# Tuning an antibody Fv against an ArsR family regulator

The target was an ArsR family transcriptional regulator from Alphaproteobacteria.

Target sequence (residues named without a prefix): MDESQVIGALSALSQETRLRMLRYLVKAGPAGAPAGEIGEAVGSSSSRNSFHLNALAQAGLITSQRQSRRIIYRVDFAKVGAMVGYLVQDCCGGNAQVLACCQPGCCDGEGGV

Starting Fv (heavy chain H: and light chain L:, each numbered sequentially): VH: QVQLVQSGAEVKKPGASVKVSCKASGYTFLESFMHWVRQAPGQGLEWIGKIFPEDDVIHFNQKFEDRATLTVDRSTSTVYMELSSLRSEDTAVYYCAKSKSGSLDYWGQGTTVTVSS VL: DIQMTQSPSSLSASVGDRVTITCRTSGNVYDSLAWYQQKPGKAPKLLIYNAKNLADAVPSRFSGSGSGTDYTLTISSLQPEDFATYYCQHGDHDPLTFGGGTKVEIK

All structures and binding effects here were computed rather than measured, and may be mistaken.

## Candidate 1: H:Ser99→Arg, H:Ser101→Arg, L:His93→Trp

If these three substitutions were made, binding was predicted to suffer. H:Ser99 and H:Ser101 had both hydrogen-bonded to the target's Glu40, while L:His93 grazed Lys27. Arginine might seem a natural partner for glutamate, but it needs far more room than serine. The candidate could not be placed reliably, so crowding was only a possible cause. The starting design remained the reference, the best design so far.

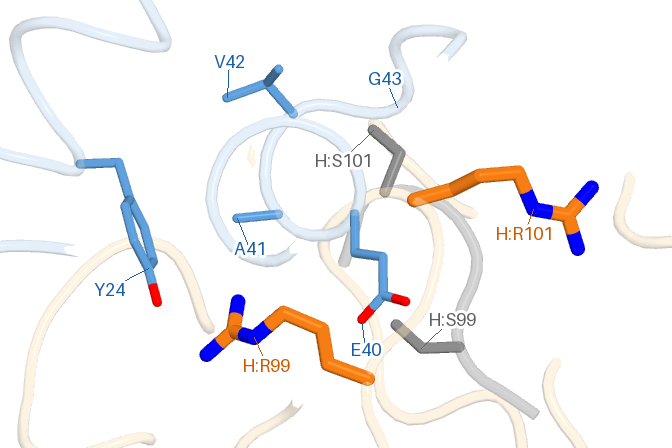
H:Ser101→Arg and H:Ser99→Arg near Tyr24 and Glu40 to Gly43, with old side chains gray, new ones orange and target residues blue. Here and below, any dashes link polar atoms that lie close in one sampled model; only those that persist from model to model count as bonds in the text.

## Candidate 2: H:Gly102→Gln

What this substitution produced was tighter predicted binding. Glycine, in the third heavy-chain loop (CDR-H3), had scarcely reached Ala41, whereas glutamine packed against it. Adding a side chain probably filled some unused space. This candidate became the reference.

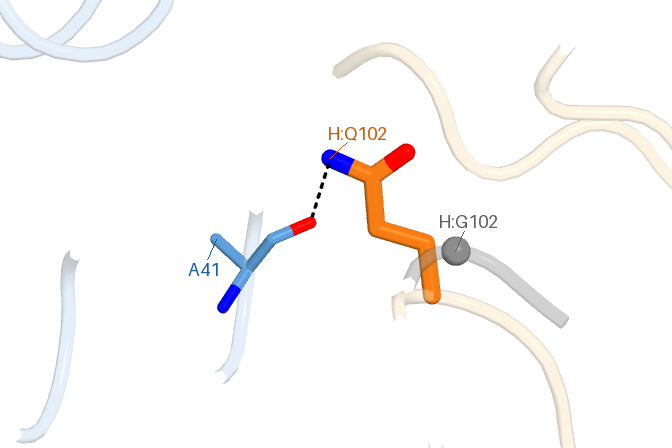
H:Gly102→Gln beside the target's Ala41.

## Candidate 3: H:Ser32→Leu, H:Val57→Leu, L:Tyr30→Trp

In brief, the prediction for this trio was much worse. H:Ser32 had brushed Glu40, H:Val57 had brushed Glu37 and Arg70, and L:Tyr30 had rested on Arg23. Each substitution added hydrophobic bulk beside charged residues, plausibly a poor match, but no dependable complex emerged to show which mattered. The reference was kept.

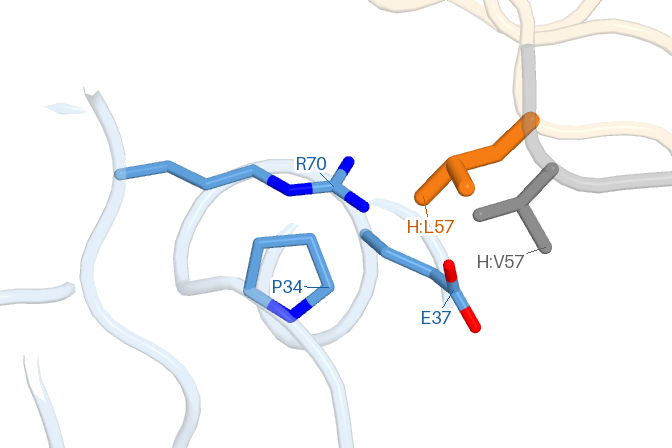
H:Val57→Leu with the target's Pro34, Glu37 and Arg70.

## Candidate 4: H:Phe33→Leu, H:Ser99→Tyr, H:Lys100→Tyr

With these substitutions made, binding was expected to be severely compromised. The H:Phe33 ring had lain against Glu37 and Glu40, with H:Ser99 bonding to Glu40 and H:Lys100 just reaching it. The new arrangement was uncertain. Losing a flat ring while enlarging the serine may have spoiled the fit around Glu40, and none of the three was retained.

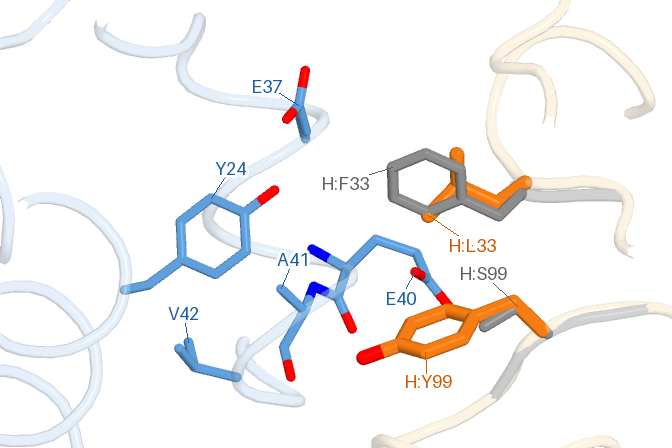
H:Ser99→Tyr and H:Phe33→Leu overlaid on the reference pose, near Tyr24, Glu37 and Glu40.

## Candidate 5: H:Phe33→Tyr, H:Val57→His, H:Ser101→Pro

What this set produced was far weaker modelled binding, and it was dropped. H:Ser101 had bonded to Glu40 through its backbone. Proline restricts the backbone and lacks an amide hydrogen, so it could have disrupted that bond. Without a trustworthy structure, however, the changes at H:Phe33 and H:Val57, both beside Glu37, were also suspects.

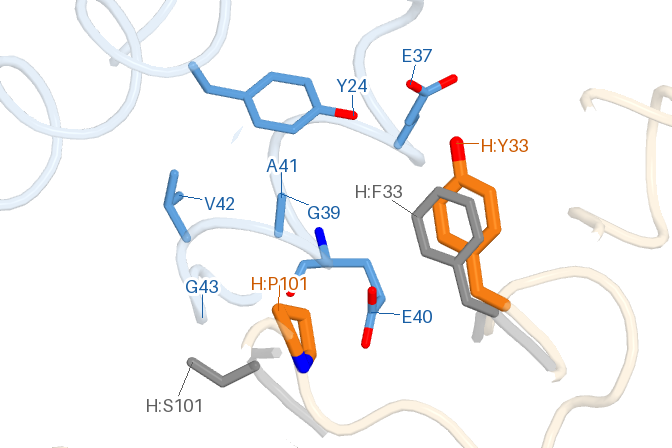
H:Ser101→Pro and H:Phe33→Tyr overlaid on the reference pose, near Glu37, Glu40 and Gly43.

## Candidate 6: H:Ser99→Arg, L:Asp92→Met, L:His93→Glu

The computed verdict on these three was, in short, far worse. L:Asp92 had formed salt bridges with Arg23 and Lys27, and in this reference L:His93 leaned on Lys27. Methionine cannot form such bridges, and arginine again replaced the small serine at Glu40. Either might explain the result, though the new contacts could not be established. The reference stood.

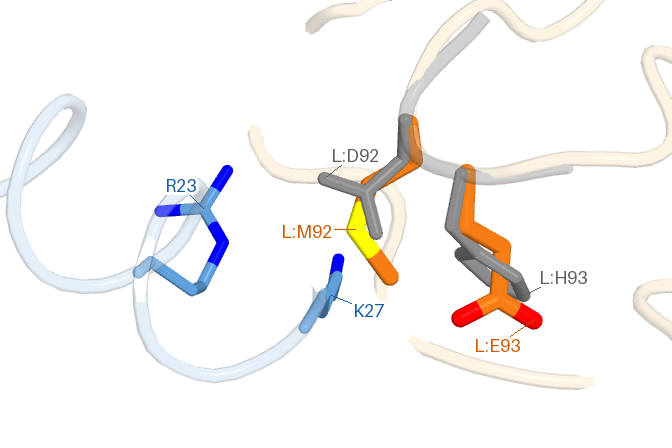
L:Asp92→Met and L:His93→Glu overlaid on the reference pose, with Arg23 and Lys27.

## Candidate 7: L:His93→Tyr

If this substitution were made alone, predicted binding would fall sharply. Histidine in CDR-L3 had packed against Lys27, while the tyrosine variant found no convincing position on the target. The contacts did not explain why exchanging these rings cost so much. The reference kept its histidine.

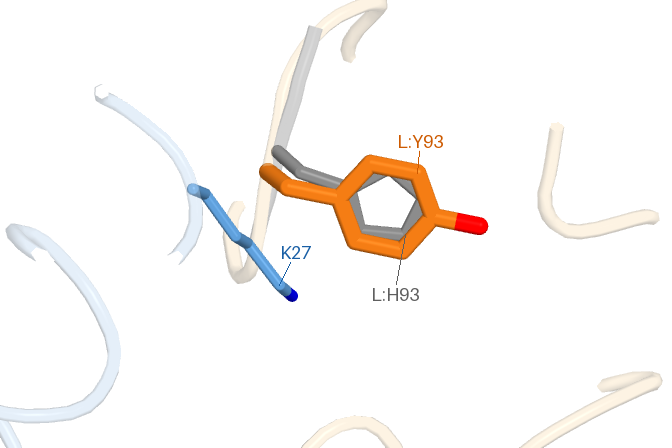
L:His93→Tyr beside the target's Lys27.

## Candidate 8: H:Ser101→Asn, L:His93→Tyr, L:Pro95→Leu

What this combination produced was much tighter predicted binding. L:Tyr93 spread across Tyr24, Lys27 and Ala28, where histidine had covered only Lys27. H:Asn101 maintained backbone hydrogen bonding to Glu40, and neither residue at L:95 made lasting contact. Elsewhere, H:Phe33 gained a backbone hydrogen bond to Glu40, and H:Glu54 took over the Arg70 salt bridge from H:Asp55. L:Asp92 lost its bridge to Arg23 and its backbone bond to Lys27.

The same tyrosine had just fared badly alone, so context mattered. Removing the nearby proline may have let the loop present the ring differently, but an effect of the asparagine could not be separated out. All three substitutions entered the reference.

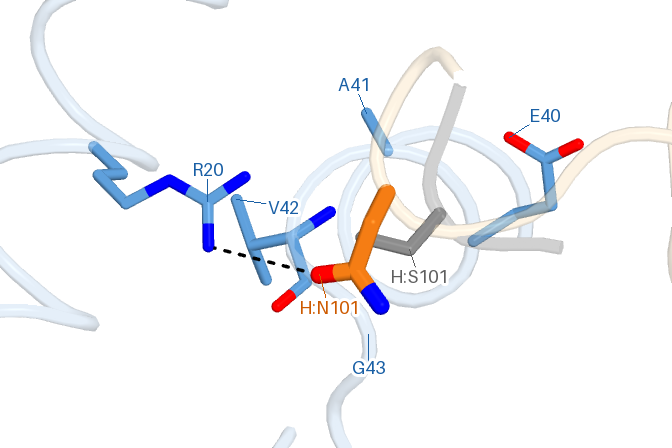
H:Ser101→Asn with the target's Arg20 and Glu40 to Gly43.

## Candidate 9: L:Tyr30→Met

In a word, the predicted effect was neutral. Methionine in CDR-L1 packed against Arg23 as tyrosine had, and added a backbone hydrogen bond to it. At Arg70, the H:Asp55 salt bridge returned while H:Glu54 packing disappeared. A flexible nonpolar chain apparently served about as well as a ring here, and the reference retained tyrosine.

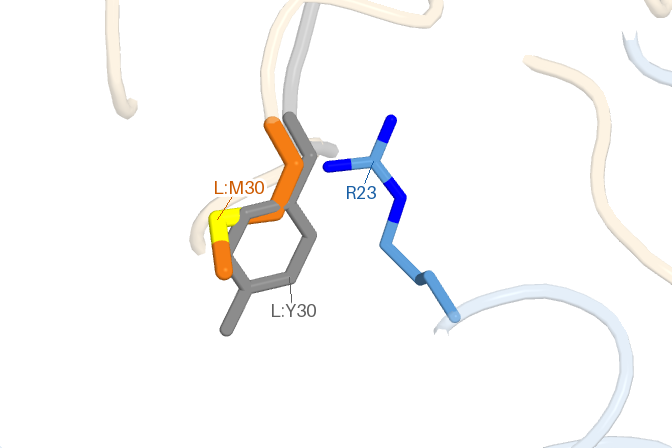
L:Tyr30→Met beside the target's Arg23.

## Candidate 10: H:Leu30→Asp, H:Val57→Lys, H:Lys100→Phe

With these substitutions in place, binding was expected to improve. Valine in CDR-H2 had hardly reached Glu37, but H:Lys57 packed against it, formed a salt bridge with it and hydrogen-bonded to the Gly32 backbone. H:Phe100 covered Glu40 as well as Gly43, which the old lysine had already contacted, and H:Asn101 also settled against Gly43. Position H:30 had no stable contact before or after.

Both charge pairing and broader packing plausibly helped, although neither was tested alone. This candidate became the reference.

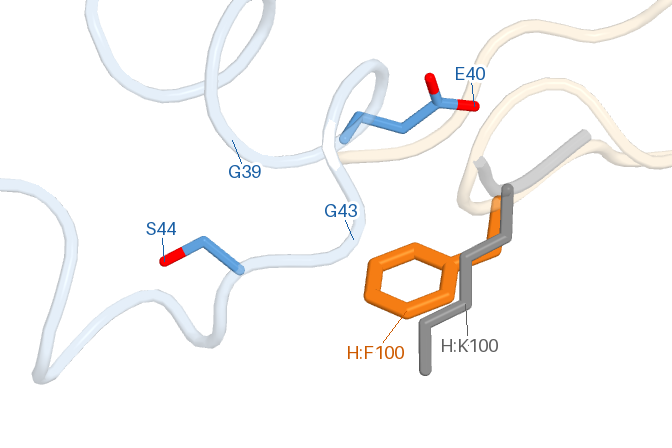
H:Lys100→Phe with the target's Gly39, Glu40, Gly43 and Ser44.

## Candidate 11: H:Phe33→Ser, H:Ser99→Tyr, L:Tyr93→Trp

What these changes produced was a steep drop in computed binding. They removed the ring lying on Glu37 and Glu40, enlarged a small hydrogen-bonding partner of Glu40, and put a bigger ring where tyrosine had fitted against Tyr24, Lys27 and Ala28. Any of these could have hurt, and the binding geometry was unresolved. The reference was unchanged.

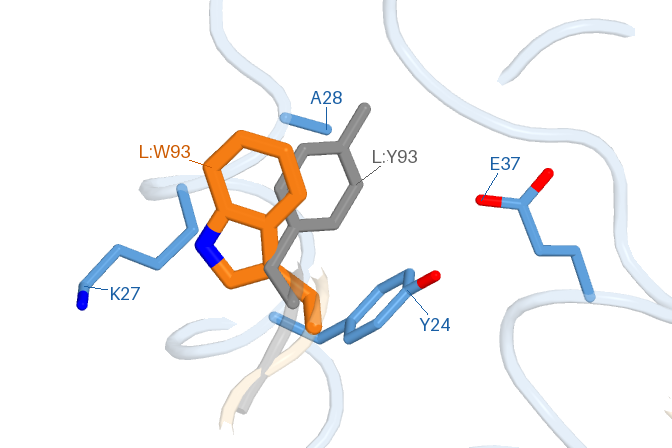
L:Tyr93→Trp overlaid on the reference pose, with Tyr24, Lys27, Ala28 and Glu37.

## Candidate 12: H:Phe52→Gln, L:Tyr30→Leu, L:Asp92→Phe

Summed up, this set was predicted to be much worse. H:Phe52 had covered Gly36, Glu37 and Glu40, L:Tyr30 had lain along Arg23, and L:Asp92 had paired with Lys27. No reliable placement was found. Since L:30 had tolerated methionine, losing the H:52 ring or the L:92 charge seemed the likelier cause. The set was discarded.

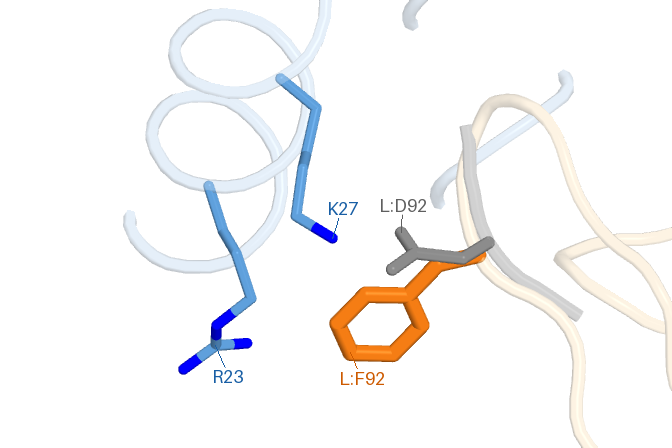
L:Asp92→Phe overlaid on the reference pose, with Arg23 and Lys27.

## Candidate 13: H:Phe33→Trp, L:Asn28→Asp, L:Tyr93→Arg

If these three were made, binding was predicted to weaken greatly. H:Trp33 kept its Glu37 packing and backbone bond to Glu40 but no longer packed against Glu40. L:Arg93 stayed on Tyr24 and Ala28, left Lys27, and gained a salt bridge to Glu37 and a hydrogen bond to the Gly32 backbone. L:Asp94 picked up Lys27, while L:28 still had no persistent contact.

Meanwhile, H:Lys57 lost its own bond to Gly32, and H:Phe52 lost Gly36 and Glu40. Arginine may have competed with the lysine, and the new salt bridges apparently did not repay the lost aromatic packing. The reference stood.

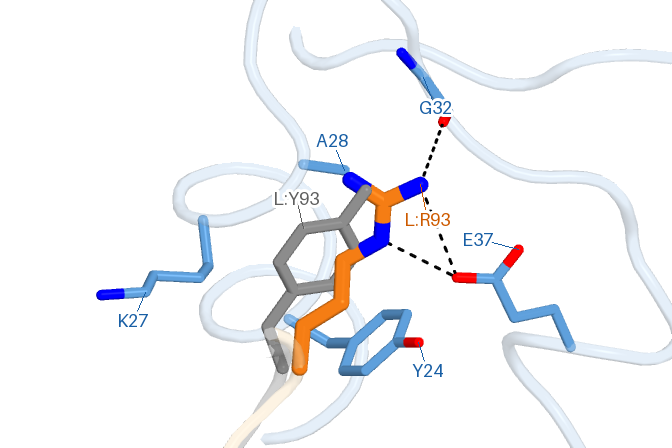
L:Tyr93→Arg with the target's Tyr24, Lys27, Ala28, Gly32 and Glu37.

## Candidate 14: L:Ser32→Pro

What this substitution produced was essentially unaltered predicted binding. Neither serine nor proline at this CDR-L1 position consistently touched the target, and the loop seemed to tolerate the added rigidity. It was not carried forward.

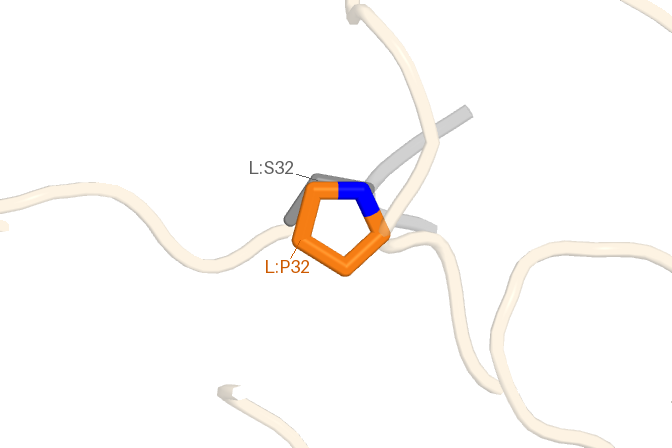
L:Ser32→Pro, with no target residue near enough to draw.

## Candidate 15: H:Glu31→Ser

One word covered the modelled effect here: neutral. Both residues only skimmed Glu40, so removing a negative charge from this part of CDR-H1 brought no evident benefit. H:Glu54 also lost its packing and salt bridge with Arg70, suggesting that this pairing was dispensable. The reference kept H:Glu31.

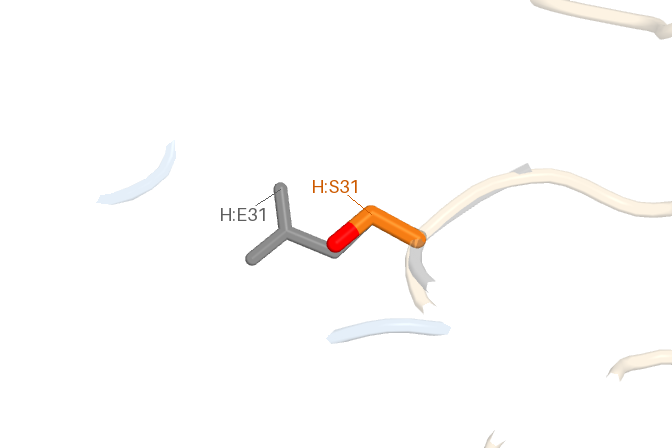
H:Glu31→Ser, with no target residue within drawing range.

## Candidate 16: L:Ala51→Asn

If this substitution were made, binding was expected to stay about the same. Neither side chain in CDR-L2 engaged the target steadily, and the only contact lost was H:Glu54 packing against Arg70. Alanine stayed in the reference.

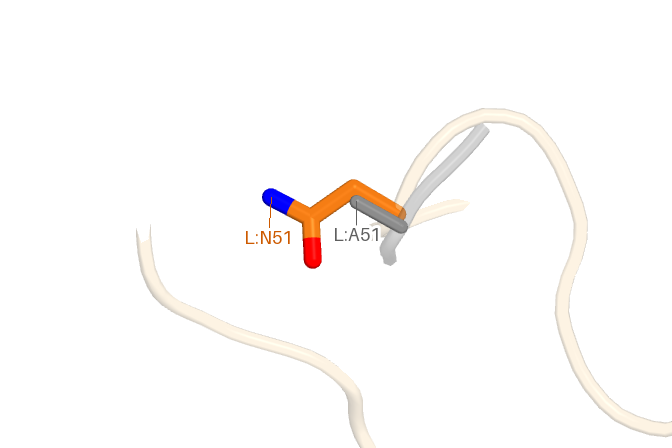
L:Ala51→Asn, with no target residue close enough to appear.

## Candidate 17: H:Lys57→Val, H:Gln102→Gly, L:Tyr93→His

What these three returns to starting residues produced was far weaker predicted binding. They removed the lysine that reached Gly32 and Glu37, the tyrosine spanning Tyr24, Lys27 and Ala28, and a glutamine that by then only brushed Tyr24 and Ala41. The complex could not be modelled with confidence. This supported the three residues' joint value without ranking them, and the reference was kept.

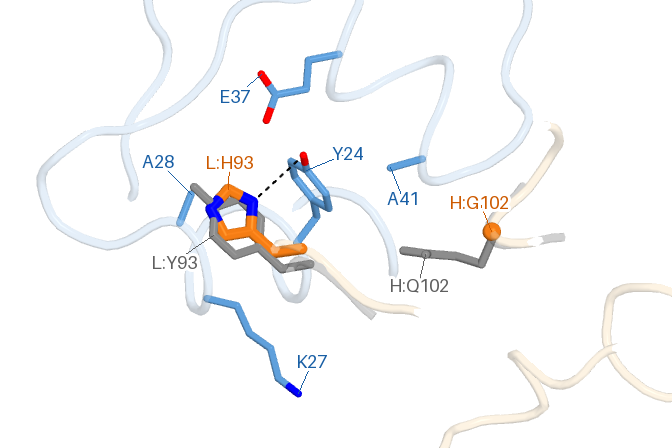
L:Tyr93→His and H:Gln102→Gly with Tyr24, Lys27, Ala28, Glu37 and Ala41.

## The resulting design

Candidate 10 was the best overall, with a confidently modelled interface and much better predicted binding than the start. It carried H:Leu30→Asp, H:Val57→Lys, H:Lys100→Phe, H:Ser101→Asn, H:Gly102→Gln, L:His93→Tyr and L:Pro95→Leu.

Final sequence: VH: QVQLVQSGAEVKKPGASVKVSCKASGYTFDESFMHWVRQAPGQGLEWIGKIFPEDDKIHFNQKFEDRATLTVDRSTSTVYMELSSLRSEDTAVYYCAKSFNQSLDYWGQGTTVTVSS VL: DIQMTQSPSSLSASVGDRVTITCRTSGNVYDSLAWYQQKPGKAPKLLIYNAKNLADAVPSRFSGSGSGTDYTLTISSLQPEDFATYYCQHGDYDLLTFGGGTKVEIK

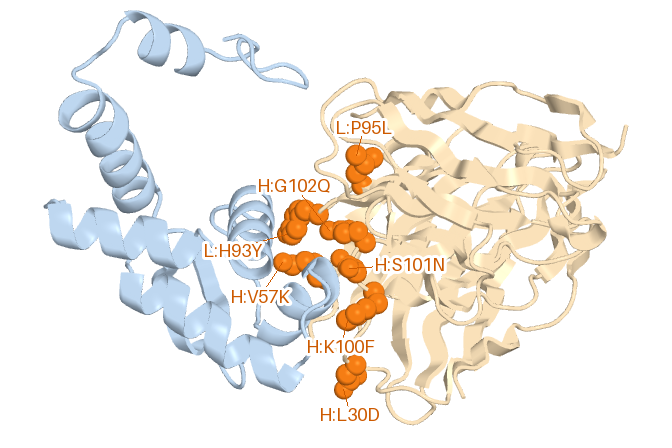
The whole final complex, with the target pale blue, the binder pale orange and side chains that differ from the start as orange spheres.

## What this target wants from a binder

The predictions favored aromatic packing around the helix bearing Glu37 and Glu40, supplied by H:Phe33, H:Phe52 and H:Phe100. Even charged side chains have carbon stretches on which a ring can rest. Polar partners completed the fit: small H:Ser99 at Glu40, and long, positive H:Lys57 at Glu37. H:Asn101 bonded backbone to backbone with Glu40 and, in the final model, also hydrogen-bonded to Arg20. At H:102, glutamine was preferred to glycine.

On the light chain, they favored a negative L:Asp92 opposite Lys27, and tyrosine or methionine at L:30 against Arg23. L:Tyr93 suited the patch formed by Tyr24, Lys27 and Ala28, but was favored only in the company of H:Asn101 and L:Leu95.

The predictions argued against bulky residues at H:99, replacing H:Phe33 or H:Phe52, removing the charge at L:92, and trading established packing for extra salt bridges. Each of those warnings came from substitutions made in groups, so the blame at any one position remained an inference.